# A minibinder against a DUF2190 domain-containing protein from Salinisphaera sp.

Target sequence: MDTGKAYDTPEFALGFAVDTDDGSEYVYVQADTDVPANGFVQIDETHNATALTSSAAVYGSAVGIADTALAEGQYGFVARKGHVPGLVTAGAVADNDLYTSSEAGALTDATEAGTTQLIRGLVPKEAGGGETGPVTMSIAYPSISYAS

Starting binder, 66 residues: QSYRRVIARFPKSALSSEEQRRRAIAIAVDHFRREFREDGYDGPRVRRFRSDEWIILEFYAYRDDR

A model of the two together, with the target as the first chain:
């Protein structure tokens, strides 16, 4: 199984999930939007993945991280559990709660009341840098919660 | 001796016909047979577990450490 591959035609059924003996879990999805590398996505009941933004976030949706960039219409594996790099906005603090942002696929700890949604089930393990970029995430079946 | 195990599953809601189910299983079996062999294992054993919501497959094999 290649988590760094973007597929033009599906090799696996949507929703195909693999639990590896290192404790990670991945699920096979189709990108409904462009997804940046290490980007957070929301996953619907038919396993279509949308790059996560506060404007598009749907309460209760499952969240995953794409290891590689996916163009709209491509297929790939996204992580649901494990220790994987995920995009955060500039200046995010390790161990803070993370929220949806206006930047597609990136989470933020710079909340805007009534606008940004809390993502449950994840912990950033390192601080963000001076611009949007990946940091190590510890994730366990993250999901979209209420707006802060 | 090394041991490798992978658990894979399909949601039954995505595989409504016996033909879809058989094809999905065959693809997964072929994929992990190839992957295990590339890692030096001699063809994984495959077990299927009962579930109301999932088709669950376990792939496992041992390898000598040489």

The site centred on a target strand running from Gly15 to Thr20, with Met1, Phe12 and Ala13 in nearby loops. The binder's first strand paired with it through backbone hydrogen bonds, while the binder's first helix lay against target Met1, Phe12, Phe16 and Val18. All structures here were computed, and every effect on binding is a prediction drawn from them, not a measurement.

## The paired strand and its neighbours

The first step, R9D, replaced binder Arg9, which paired with and rested against target Ala17 and formed salt bridges with target Asp19 and Glu25. Predicted binding was far weaker than for the starting design, which remained the incumbent. No reliable pose emerged, probably because aspartate removed the salt bridges and brought a negative charge up to an acidic patch.

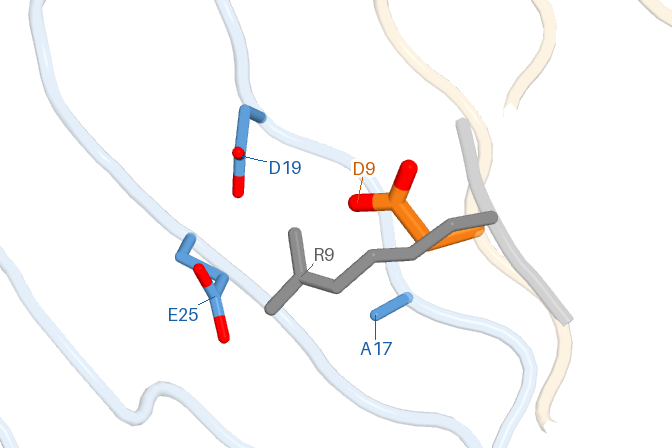
R9D overlaid on the earlier pose, with the old side chain gray, the new one orange, and target Ala17, Asp19 and Glu25 blue. Throughout, dashed lines are the polar contacts of just the one model drawn; the text counts only contacts that most of the models share.

A8D+H31W altered binder Ala8, which touched target Phe16, and binder His31, which lay against target Met1 and Phe12 and hydrogen-bonded to the Met1 backbone. The modelled interface deteriorated sharply, leaving the binder's placement uncertain. A charge beside an aromatic ring or excess bulk on the helix could each have been responsible.

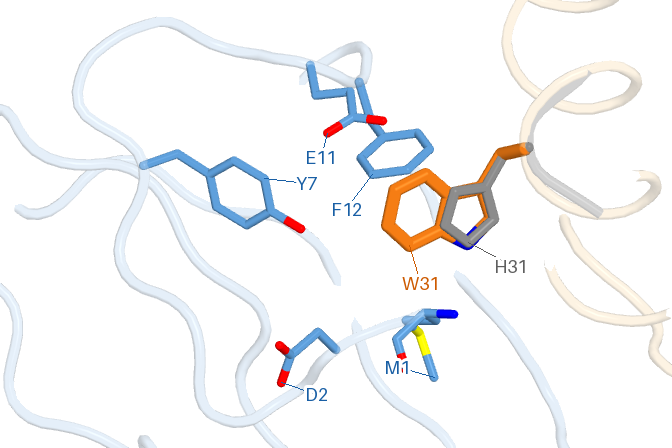
H31W overlaid on the earlier pose, near target Met1, Glu11 and Phe12.

In A8P+L15E, the same alanine changed along with Leu15, a binder loop residue resting on target Ala13. The pair was predicted to impair binding severely and gave no dependable pose. Proline lacks an amide hydrogen and may have distorted the strand, while glutamate may have suited the nonpolar contact poorly.

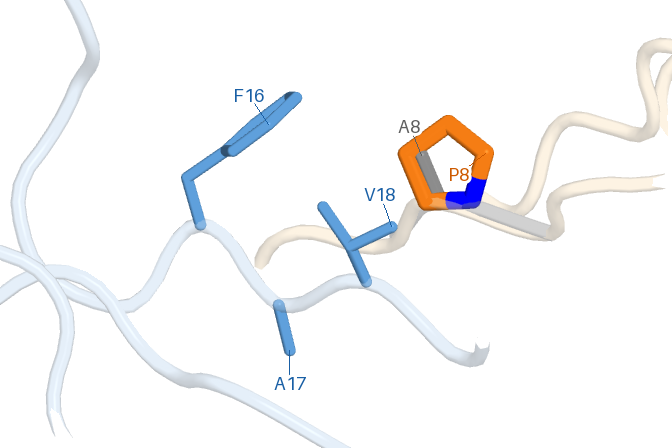
A8P beside target Phe16, Ala17 and Val18.

P11T+F32K replaced binder Pro11, which sat against target Gly15, and Phe32 on the binder helix, which met target Val18. The variant greatly underperformed in silico and could not be placed with confidence. Lysine near a hydrophobic surface was a plausible cause, although its effect could not be separated from the loss of proline.

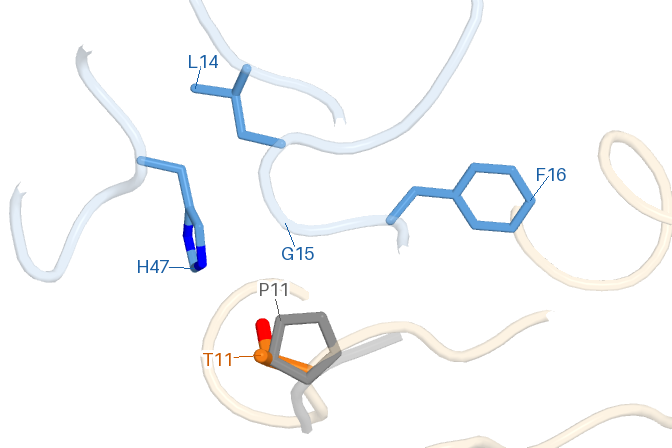
P11T overlaid on the earlier pose, near target Gly15, Phe16 and His47.

R9N+P11N put asparagine at the binder positions facing the target's acidic patch and Gly15. This design was predicted to bind far more weakly, with no settled pose. Asparagine is neutral, so losing the arginine may have been costly even without repulsion, though the other replacement could have contributed.

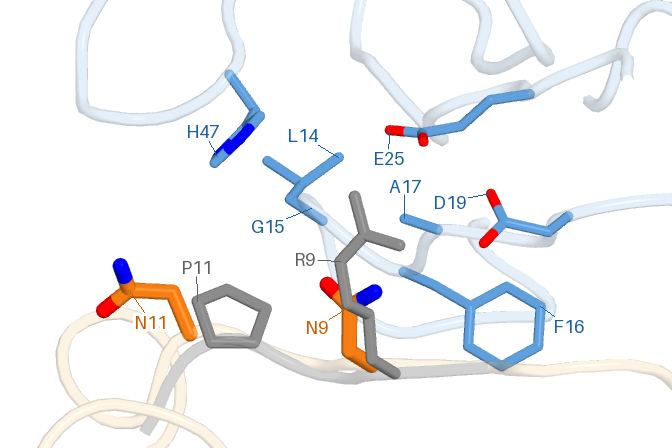
R9N+P11N with target Gly15, Ala17, Asp19, Glu25 and His47.

## Strand and helix around target Phe16 and Val18

A8W+F32I enlarged the binder side chain on target Phe16 and shrank the one on target Val18. Predicted binding was much weaker, and the new contacts could not be established. Tryptophan may have overfilled the space alanine occupied, and beta-branched isoleucine may have fitted the helix less well.

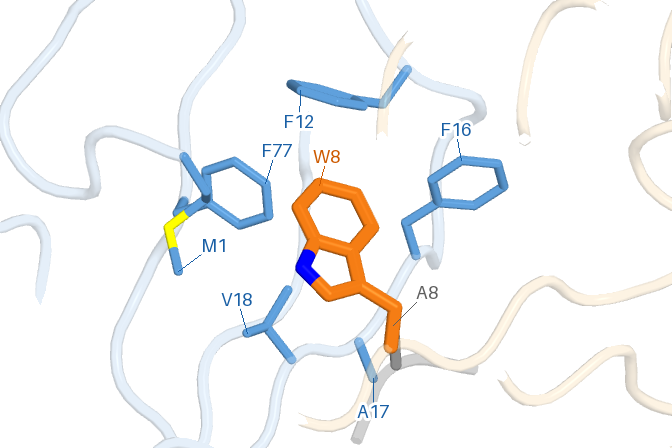
A8W among target Met1, Phe12, Phe16, Val18 and Phe77.

V6R+F32L changed binder Val6, which only grazed target Val18 and Asp19, and binder Phe32, which leaned on that same valine. The pair was predicted to improve binding, and the variant became the incumbent. Binder Arg6 lay along target Thr20 and formed a salt bridge with Asp21, while binder Leu32 met target Met1.

Elsewhere, binder Arg4 also bridged to target Asp21, binder Ile7 gained a hydrogen bond from its backbone to target Asp19, and binder Pro11 reached target His47. Binder Arg9 lost its bridge to target Asp19, and binder His31 its bond to the target Met1 backbone. Charge pairing around Asp21 offered a likely explanation for the gain, but neither replacement was tested alone.

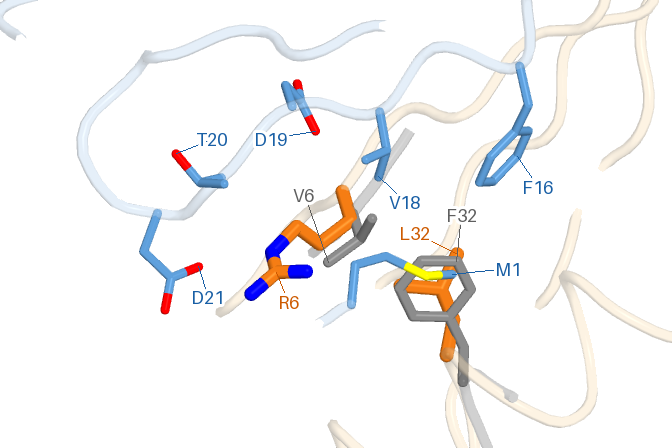
V6R+F32L with target Met1, Val18, Asp19, Thr20 and Asp21.

On the new incumbent, A8Y+F10I replaced binder Ala8 and Phe10, both in contact with target Phe16. The modelled interface deteriorated greatly, and no trustworthy pose remained. As with the earlier replacements of Ala8, the result suggested a snug nonpolar space, though losing the Phe10 ring may also have mattered.

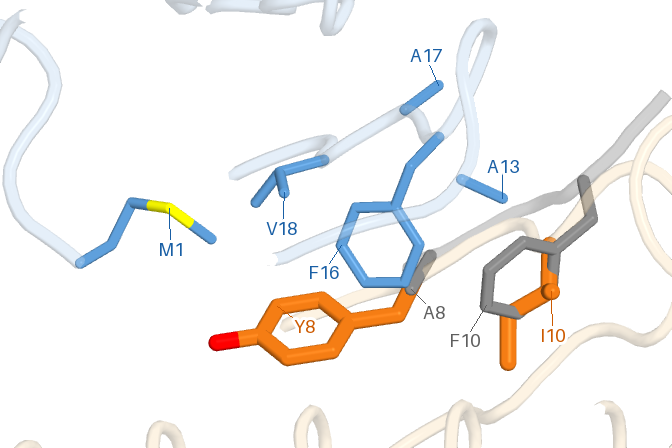
A8Y+F10I near target Ala13, Phe16 and Val18.

## The target's amino terminus and loops

E35Y alone replaced Glu35 on the binder helix, which hydrogen-bonded to the backbone of target Met1. The variant was predicted to bind much more weakly and had no well-defined pose. A carboxylate probably suited the target's amino terminus in a way that a bulky, neutral phenol could not.

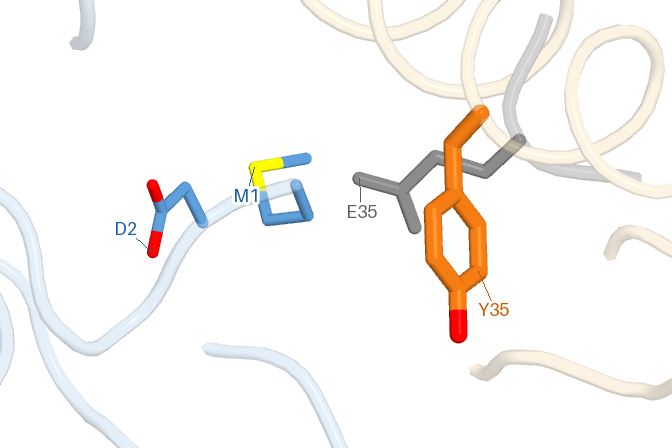
E35Y beside target Met1 and Asp2.

R4K+L32W changed binder Arg4, which touched and formed a salt bridge with target Asp21, and binder Leu32, which rested on target Met1. It underperformed in silico by a wide margin, and its placement was unreliable. Lysine kept the charge, so crowding by tryptophan seemed the likelier cause, but arginine's reach and hydrogen bonding may have counted too.

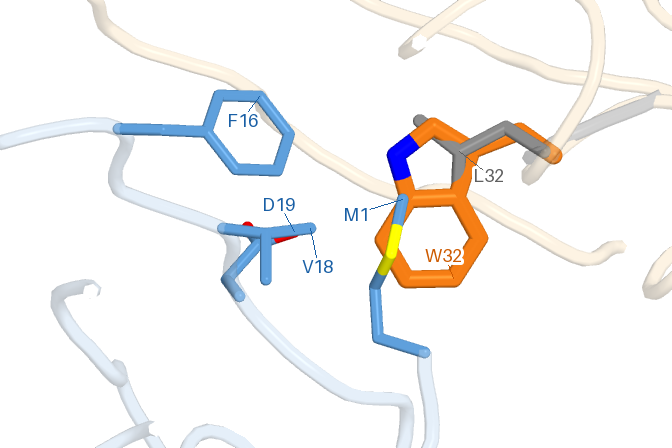
L32W overlaid on the earlier pose, near target Met1, Phe16 and Val18.

R6Y+H31V replaced binder Arg6, at target Thr20 and Asp21, and binder His31, which covered target Met1 and Phe12 and by then hydrogen-bonded to Glu11. Predicted binding was essentially unchanged, and the incumbent stayed. Binder Tyr6 lay on target Val18 and Thr20 without the salt bridge, and binder Val31 kept only the nonpolar contacts. Binder Ile7 lost its added bond to target Asp19, and binder Leu32 its contact with target Met1. Tyrosine's packing may have offset these losses, which suggested that the Arg6 salt bridge was replaceable.

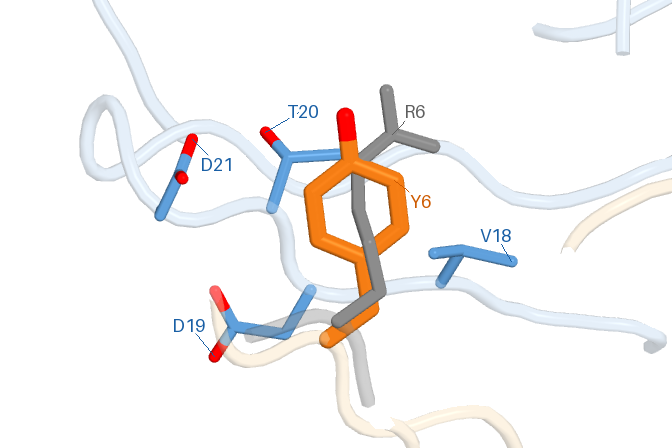
R6Y alongside target Val18, Asp19, Thr20 and Asp21.

F10N+A24S introduced polar groups at binder Phe10, on target Phe16, and binder Ala24, which only brushed target Ala13. The pair was predicted to impair binding heavily, and no convincing complex formed. Both variants lacking Phe10 had now fared badly, hinting that its aromatic packing mattered, though each carried another replacement.

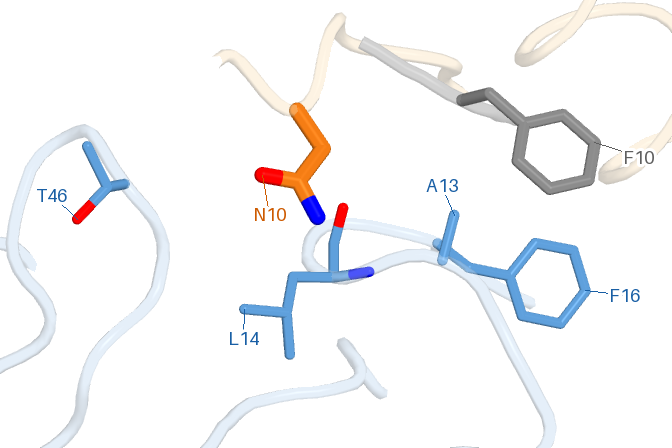
F10N overlaid on the earlier pose, near target Ala13, Leu14, Phe16 and Thr46.

## In and around the binding face

S2T+R50E altered Ser2 and Arg50 on the binder's first and second strands, neither in lasting contact with the target. The variant was predicted to bind far more tightly and became the incumbent. Neither new residue engaged the target steadily, so the contacts did not explain the gain. An effect on the binder's own fold or charge distribution was possible.

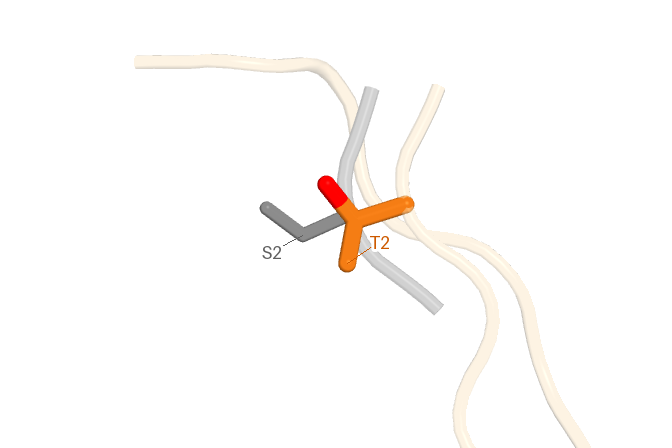
S2T, with no target residue near enough to draw.

F59I replaced Phe59 on the binder's third strand, which likewise had no persistent target contact. It performed about equally in silico and was not carried forward. Ile59 made no steady contact either, although binder Ala8 now reached target Val18 and binder Phe10 reached target Ala13. That extra packing apparently added little overall.

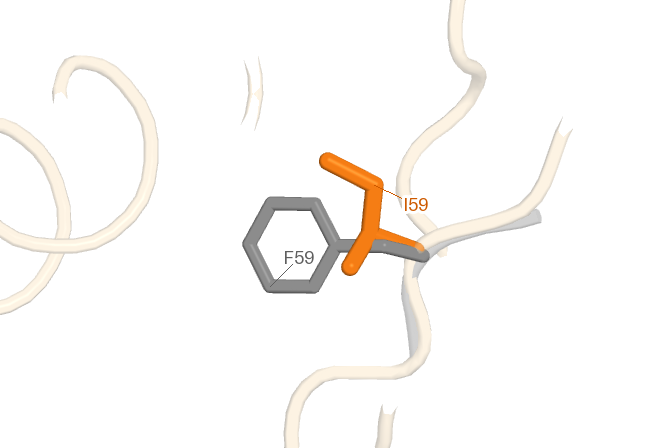
F59I, with no target residue within drawing range.

R9I+H31F replaced binder Arg9, still paired with target Ala17 and bridged to Glu25, and binder His31, at target Met1, Glu11 and Phe12. Predicted binding was far weaker, and the pose became uncertain. Position 31 had accepted valine, whereas every variant lacking Arg9 had done poorly, so the lost arginine was the stronger suspect. A larger ring at position 31 could also have interfered.

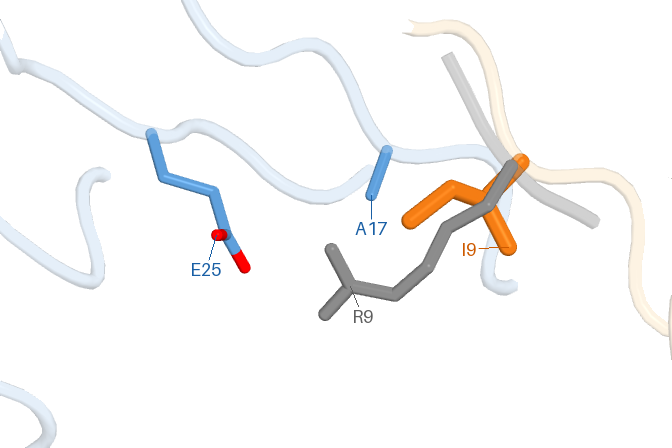
R9I beside target Ala17 and Glu25.

Y3R replaced Tyr3 on the binder's first strand, a residue without sustained target contact. The variant outperformed the incumbent in silico and took its place. Arg3 formed no steady contact, and binder Arg6 stopped packing against target Asp21 while keeping its salt bridge. The contacts left the gain unexplained, though longer-range attraction to the acidic target was conceivable.

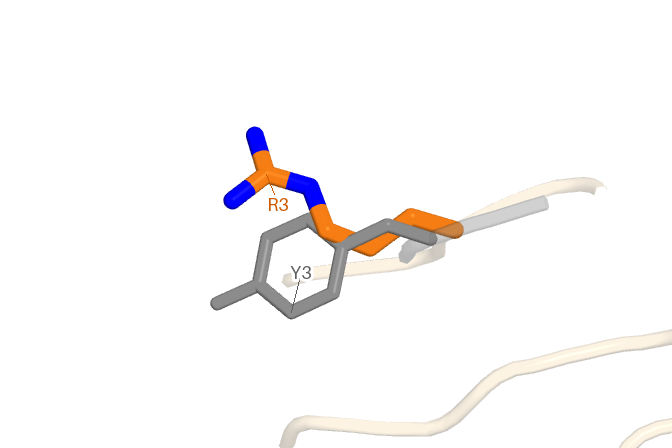
Y3R, with no target residue close enough to show.

## What the target wanted from a binder

The best design carried S2T+Y3R+V6R+F32L+R50E. It had a confidently modelled interface and was predicted to bind far more tightly than the start.

Final sequence: QTRRRRIARFPKSALSSEEQRRRAIAIAVDHLRREFREDGYDGPRVRRFESDEWIILEFYAYRDDR

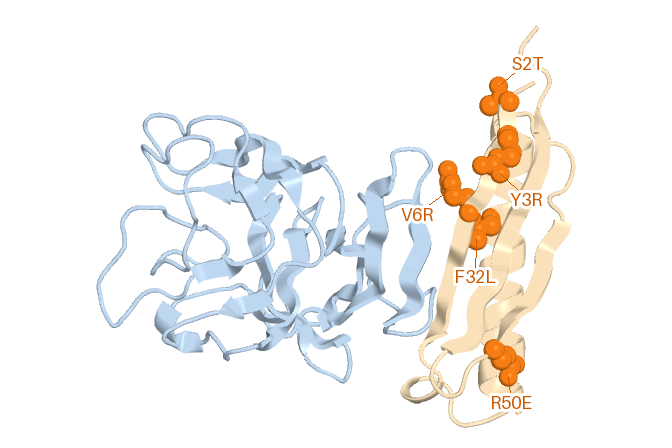
The whole final complex, with the target pale blue, the binder pale orange and the side chains that differ from the start as orange spheres.

The predictions favored a binder strand paired through Ile7 and Arg9 with the backbone of target Asp19 and Ala17, bearing positive side chains toward the target's acids. Binder Arg9, near target Glu25, had the clearest support. Binder Arg4 and Arg6 served target Asp21, although tyrosine at position 6 was tolerated alongside Val31.

Around target Phe16, the favored binder had small Ala8 and Ala28 and aromatic Phe10, with Pro11, Leu15 and Ile27 covering neighbouring surface. At target Met1, it offered the Glu35 carboxylate and medium-sized side chains at positions 31 and 32. Positions outside the contact surface also yielded predicted gains.

The predictions argued most directly against an acid at binder position 9 and tyrosine at 35. Less certainly, because the evidence came from paired replacements, they disfavored bulk, charge or proline at 8, loss of the ring at 10 or 11, large aromatics at 31, and lysine, isoleucine or tryptophan at 32.